# Designing a minibinder against an HxlR family regulator

An arginine on a loop of the target stood out at this site, because a glutamate, a serine and an aspartate of the starting binder all converged on it. The target was a bacterial HxlR family transcriptional regulator, and the binder was a 94-residue miniprotein that faced it with its first and second helices.

Target sequence: MKRMPTSCPAEITLHVIGERWKVVIPWFLLQKTMRFSDLLHSMNGITQKMLTQQLKELERDRIVHRTVYPQVPPKVEYSLTPLGRSLEPIVEAMHRWGD

Starting binder: PSPKERVEDLGDFAESLIDYLAVPVFDLEDPEVERKYRALSRRFDAIVYEVNAREHTPEEYRAIIKRLRKILKELEDLTREVIRKLREKAAAAQ

The predicted pose of the binder on its target:
Amino acid sequence: MKRMPTSCPAEITLHVIGERWKVVIPWFLLQKTMRFSDLLHSMNGITQKMLTQQLKELERDRIVHRTVYPQVPPKVEYSLTPLGRSLEPIVEAMHRWGD
Amino acid sequence: PSPKERVEDLGDFAESLIDYLAVPVFDLEDPEVERKYRALSRRFDAIVYEVNAREHTPEEYRAIIKRLRKILKELEDLTREVIRKLREKAAAAQ
């Protein structure tokens, strides 16, 4: 699943949130901007390799924004785009239902 | 700066390198590099746990500084290795 579907808009939503980590990562990022290590240690059971893959896919889908600050060493942070933030009602509903 | 502040500064530096390296390390698809990265990450995490577990004396912080400097040196070496290998991979693809 490497391409955005070109048909129903709901299929686009399913591609974004149809995997466990694709919901959990935005949930944490709704709370604050986070570094890779912050996310890794907040998310039980994810590996470094899987988190890297998930973040790259969310960035490709324009849900997450990766900021690299030009300093030594570079500081890297992840945040939600406006599109990613628009998922808040869905993410919060899923969280509430799972309580 | 105090020994505690030096631990914090070195820790932030090391954490920034670990954060930065995640993408290029896994992009290389090189198991040896991945193993080195994971090992360094684990050693760093152990120090963070130790630092956060209690307050330390200045002498204890100075010992932690020495351990962080060693990890930082190894992270810097890994960064150079990763950059070199990415350049080699890019050149081979042309």

That arginine was the target's R35. To one side lay a proline-rich loop, including P73 and P74, and to the other a helix bearing Q48, K49 and K56. Every structure and change in binding described here was predicted by computation, and none was observed in an experiment.

1. Carrying V23R, the binder was predicted to bind far worse than the starting design, our current lead. Its V23, on the first helix, had only grazed the target's T52, R66 and Y78, and with arginine no reliable binding arrangement emerged. A long, positive side chain near R66 may have been hard to accommodate in this sequence.

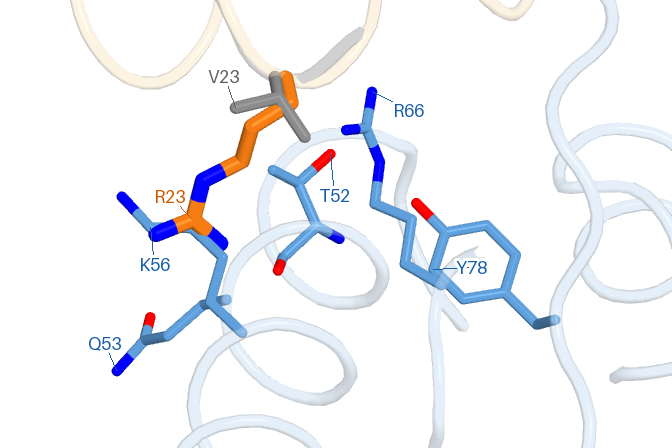
V23R overlaid on the earlier pose, with the old side chain in gray, the new in orange, and target residues including T52, R66 and Y78 in blue. These views use one predicted model apiece and draw its polar contacts as dashes; the text goes by what most predictions agree on, which may be fewer bonds.

2. With F26Y in place, the modelled target was engaged about as well as by the current lead. The binder's F26, on the first helix, had rested against the target's Q48 and K49. Tyrosine kept those contacts and added T52, for no clear benefit, so phenylalanine stayed.

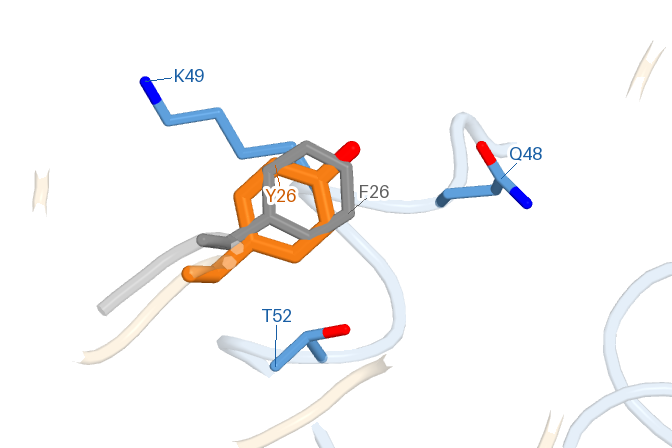
F26Y beside the target's Q48, K49 and T52.

3. In the F26A variant, predicted recognition of the target was far poorer. Alanine removed the ring that had lain against the target's Q48 and K49, and the binder could no longer be placed with confidence. A methyl group was probably too small to supply that packing.

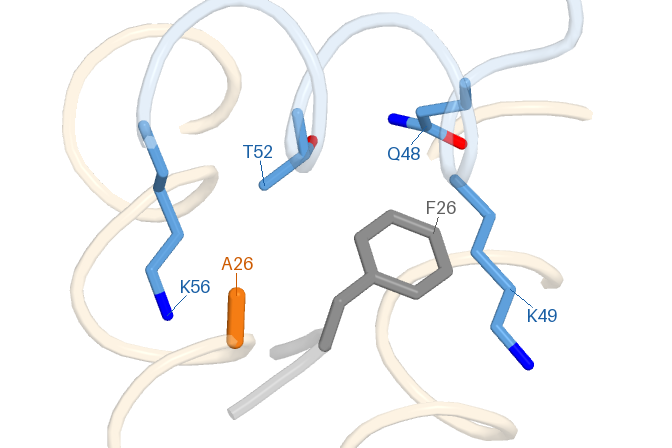
F26A with the target's Q48, K49, T52 and K56.

4. Honestly, the D19L mutant looked like a large step backward in the prediction. On the binder's first helix, D19 had formed a salt bridge with the target's R35, touched F36, and hydrogen-bonded to the side chain and backbone of S37. Leucine, similar in size but unable to make the polar interactions, gave no dependable complex.

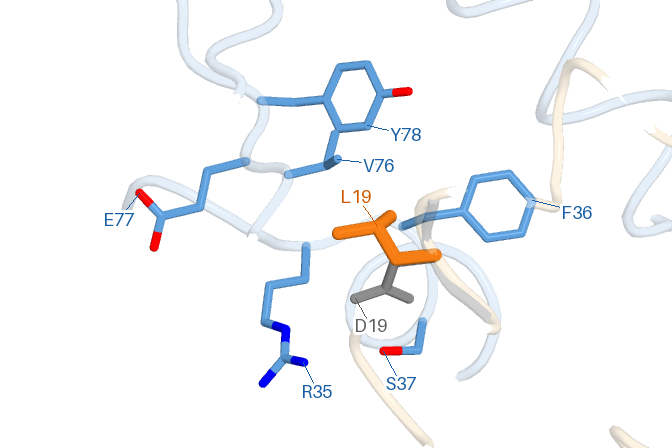
D19L overlaid on the earlier pose, near the target's R35, F36 and S37.

5. Carrying D19W, the binder was severely impaired in computed binding relative to the current lead. Its position on the target became uncertain. Tryptophan offered plenty of surface for the target's F36, but that apparently could not replace a carboxylate paired with R35 and S37.

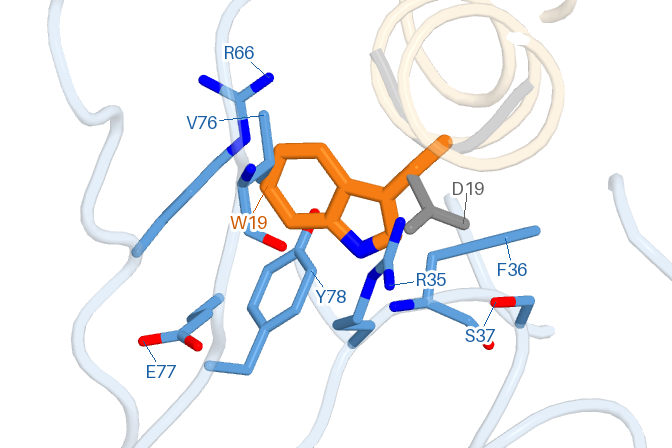
D19W laid onto the earlier pose, among target residues including R35, F36 and S37.

6. With Y20L in place, the target was predicted to be engaged far worse than by the current lead. The binder's Y20, on the first helix, had lain against the target's P74 and V76. Leucine yielded no convincing arrangement, which suggested that hydrophobic character alone was not enough here.

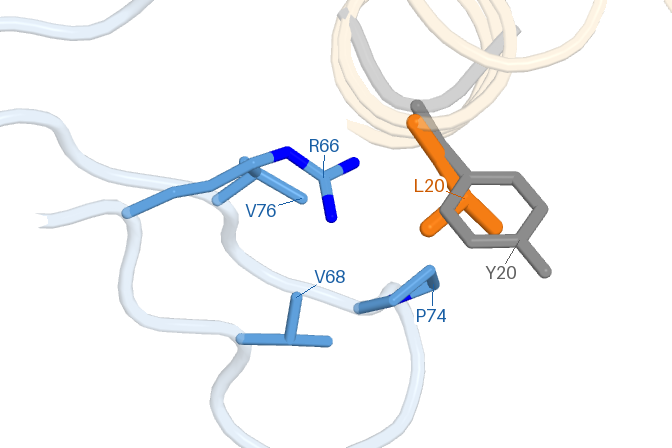
Y20L with the target's R66, V68, P74 and V76.

7. In the S16V variant, modelled recognition was much poorer. The binder's S16, on the first helix, had hydrogen-bonded to the target's R35 while sitting against P73. Valine removed the hydroxyl and added a branch, and either change could explain why no trustworthy complex was found.

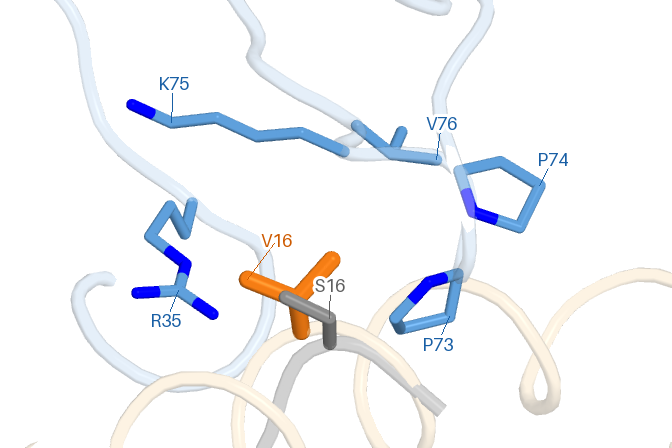
S16V overlaid on the earlier pose, near the target's R35, P73 and P74.

8. The D27M mutant, frankly, looked like a major setback for predicted binding. D27, on the binder's first helix, had made a salt bridge with the target's K56. Neutral methionine left the binding arrangement unresolved, so that charge pair probably mattered.

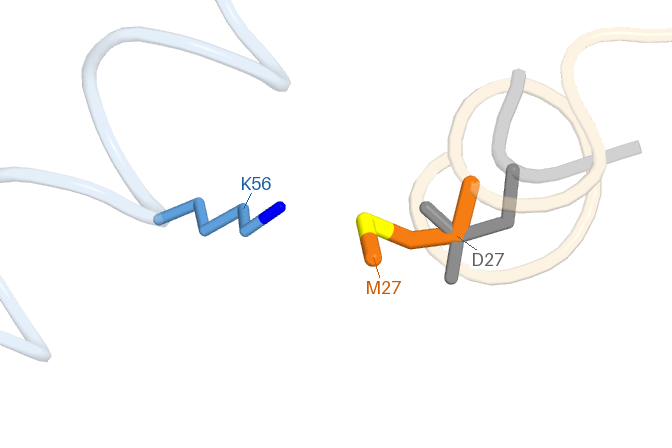
D27M beside the target's K56.

9. Carrying D45Q, the binder was essentially level with the current lead in predicted binding. On its second helix, D45 had hydrogen-bonded to the target's H41, and glutamine leaned against that histidine instead. Either contact seemed to serve, and the substitution was not kept.

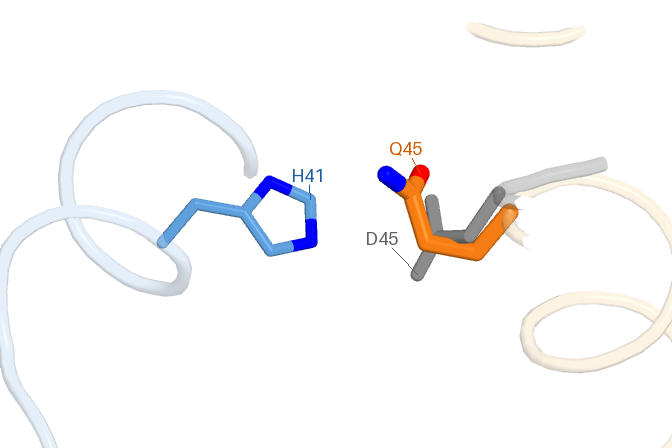
D45Q beside the target's H41.

10. With E34M in place, the target was engaged about as well as by the current lead, according to the model. The second helix traded a salt bridge with the target's K49 for packing against it, while the binder's F26 left the target's Q48 and gained Q53 and K56. The new packing may have offset the losses, and glutamate stayed.

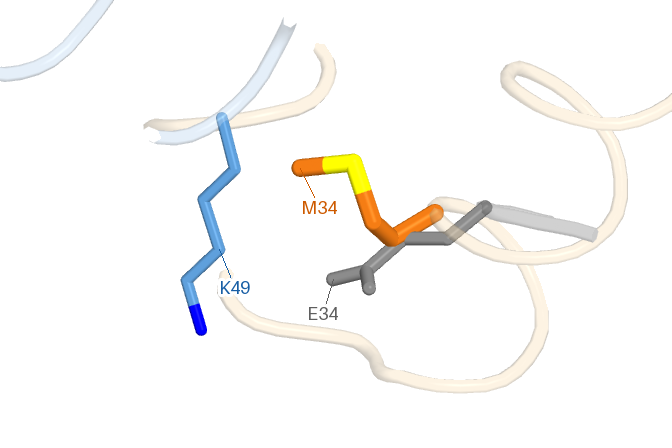
E34M beside the target's K49.

11. In the Y20S variant, computed recognition was poorer. Serine still touched the target's P74 but no longer reached V76, consistent with the tyrosine ring being useful for spanning both. The contacts did not explain why serine cost less than leucine had.

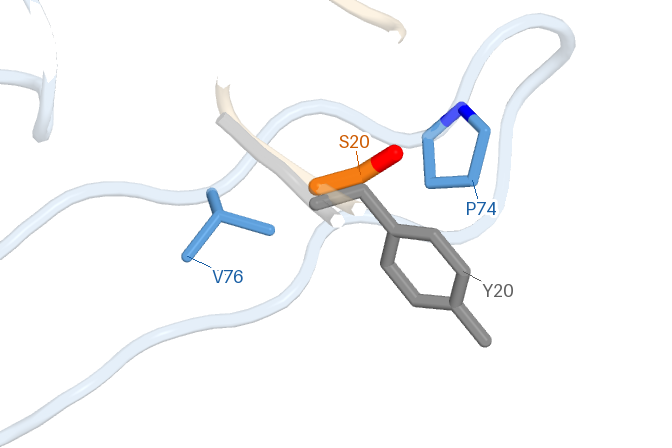
Y20S with the target's P74 and V76.

12. Honestly, the D19A mutant looked like a long step backward in modelled binding. Alanine could not reproduce aspartate's bonds to the target's R35 and S37, and no reliable complex appeared. Since so small a residue also failed, crowding alone was unlikely to explain the losses at this position.

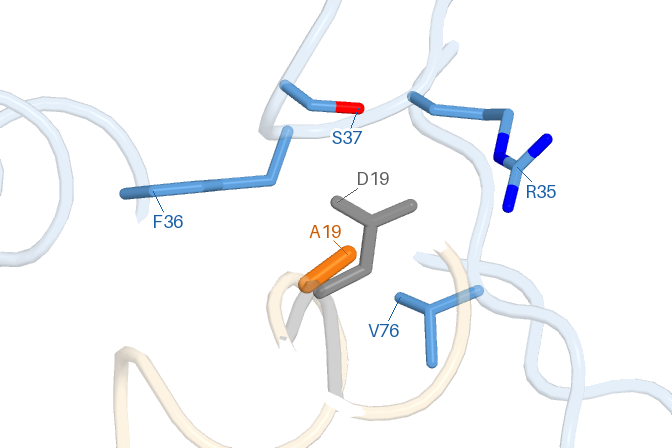
D19A overlaid on the earlier pose, with the target's R35, F36, S37 and V76.

13. Carrying A22K, the binder was expected to bind far worse than the current lead. Its A22, on the first helix, had nestled against the target's F36, and with lysine the model found no secure placement. That spot probably had little room for a long, charged side chain.

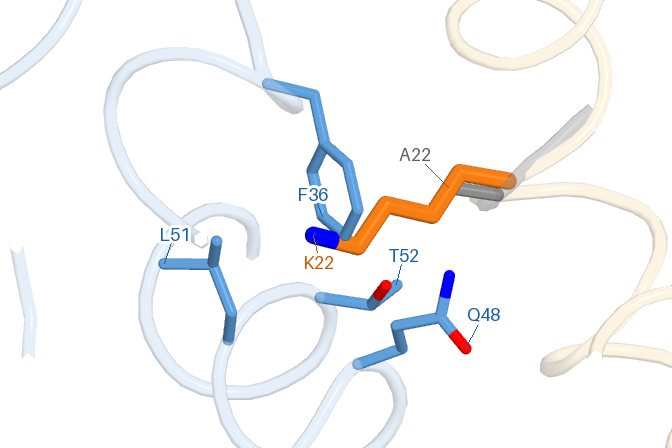
A22K laid onto the earlier pose, near the target's F36, Q48, L51 and T52.

14. With D19H in place, predicted engagement of the target fell far below that of the current lead. Histidine could in principle hydrogen-bond, yet it too gave no credible complex. The target's R35 and S37 seemed to call for aspartate's negative charge and compact shape.

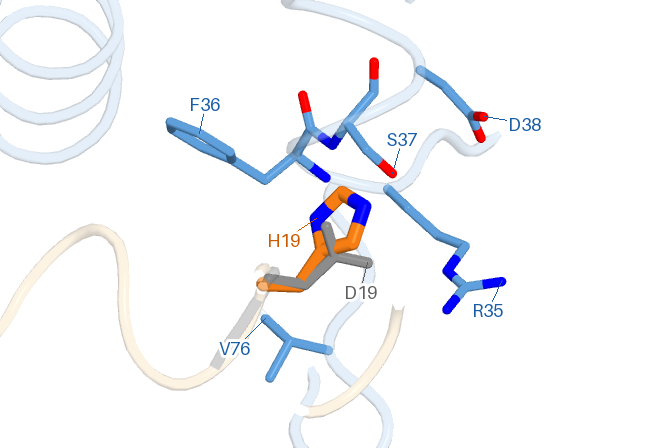
D19H overlaid on the earlier pose, near the target's R35, F36, S37 and D38.

15. In the R38E variant, predicted recognition was better, and this design became the current lead. The binder's R38, on the second helix, had only brushed the target's Q48 and K49, and glutamate just skimmed Q48. No new bond accounted for the gain, but reversing the charge may have eased repulsion from the lysine-bearing target helix.

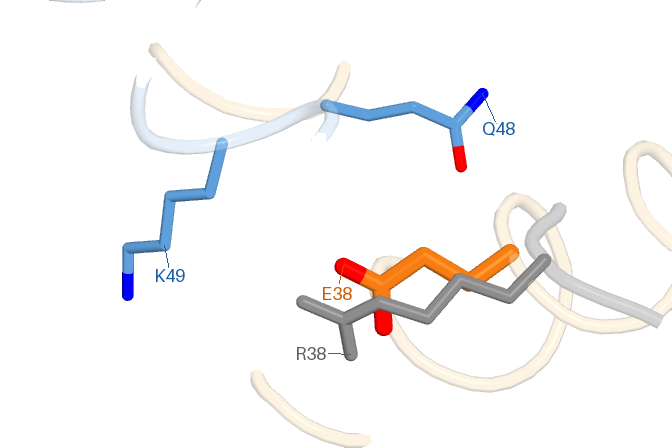
R38E with the target's Q48 and K49.

16. The V23R mutant, now built on R38E, honestly looked like an improvement in predicted binding, and it became the current lead. Valine had rested against the target's R66. Arginine kept that contact despite the like charge, lay against K56, and formed a salt bridge with E59. Elsewhere, the binder's E15 no longer sat close to the target's similarly charged D38.

The same substitution had failed badly in design 1, and the only difference was R38E. Perhaps that glutamate steadied the complex, or offset the added positive charge, enough for the new salt bridge to pay off.

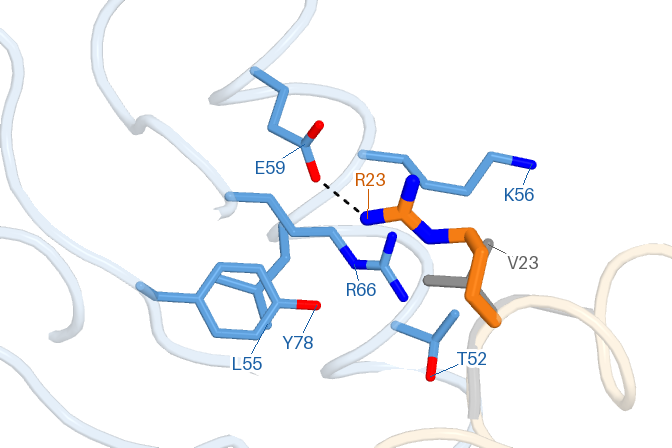
V23R among the target's T52, L55, K56, E59, R66 and Y78.

17. Carrying F26Y, the binder was about unchanged from the current lead in computed binding. Phenylalanine by now touched the target's Q48, K49 and T52, and tyrosine did the same. The hydroxyl again seemed to add nothing, and it was not carried forward.

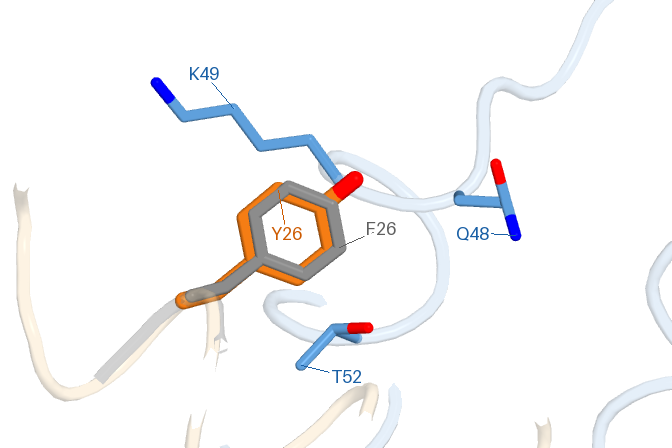
F26Y against the target's Q48, K49 and T52.

18. With F26D in place, the modelled target was engaged far worse than by the current lead. Aspartate formed salt bridges with the target's K49 and K56 and still touched T52, but lost Q48, while the binder's L17 came away from the target's P73. Charge pairs, which must compete with water, were apparently a poor exchange for aromatic packing.

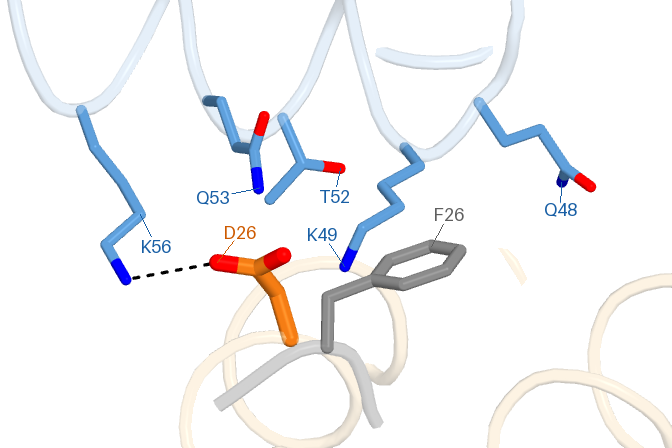
F26D with the target's Q48, K49, T52, Q53 and K56.

19. In the S41N variant, predicted recognition was poorer. The binder's S41, on the second helix, had hydrogen-bonded to the target's Q48, whereas asparagine merely rested against it. The longer side chain presumably could not line up its amide to make that bond.

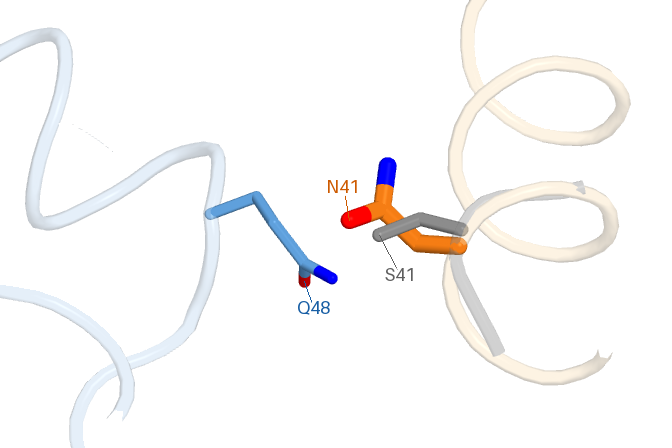
S41N beside the target's Q48.

The best design overall was design 16, which carried R38E and V23R. Its interface was modelled with confidence, and it was predicted to bind far better than the starting binder.

Final binder: PSPKERVEDLGDFAESLIDYLARPVFDLEDPEVERKYEALSRRFDAIVYEVNAREHTPEEYRAIIKRLRKILKELEDLTREVIRKLREKAAAAQ

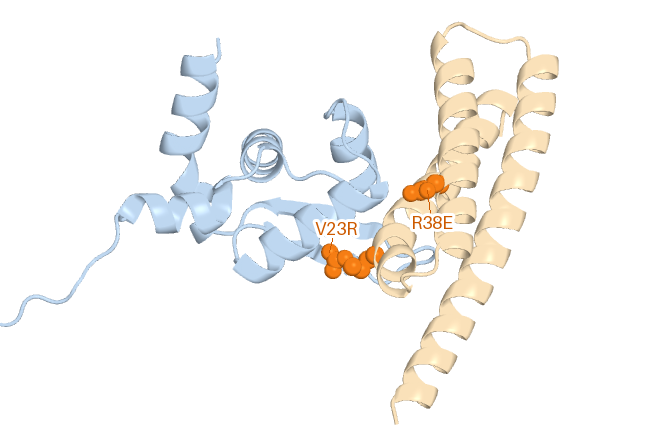
The whole final complex, with the target in pale blue, the binder in pale orange, and the V23R and R38E side chains as orange spheres.

So what did this target want from a binder? The predictions favored an interface carried mainly by the first helix. That meant aspartate at binder position 19 for the target's R35 and S37, serine at 16 for R35, and aspartate at 27 for K56. For packing, they favored tyrosine at 20 across the target's P74 and V76, a small alanine at 22 against F36, and an aromatic ring at 26 along Q48, K49 and T52.

On the second helix, they favored serine at 41 for the target's Q48, and glutamate over arginine at 38. Arginine at 23, reaching from the first helix to the target's E59, was favored only with that glutamate present. Binder positions 34 and 45 each tolerated the neutral replacement tried.

The changes to avoid, by these predictions, were losing the carboxylate at 19 or 27, replacing the small residues at 16, 22 and 41 with bulkier ones, and giving up the ring at 20 or 26, even where new salt bridges came in return.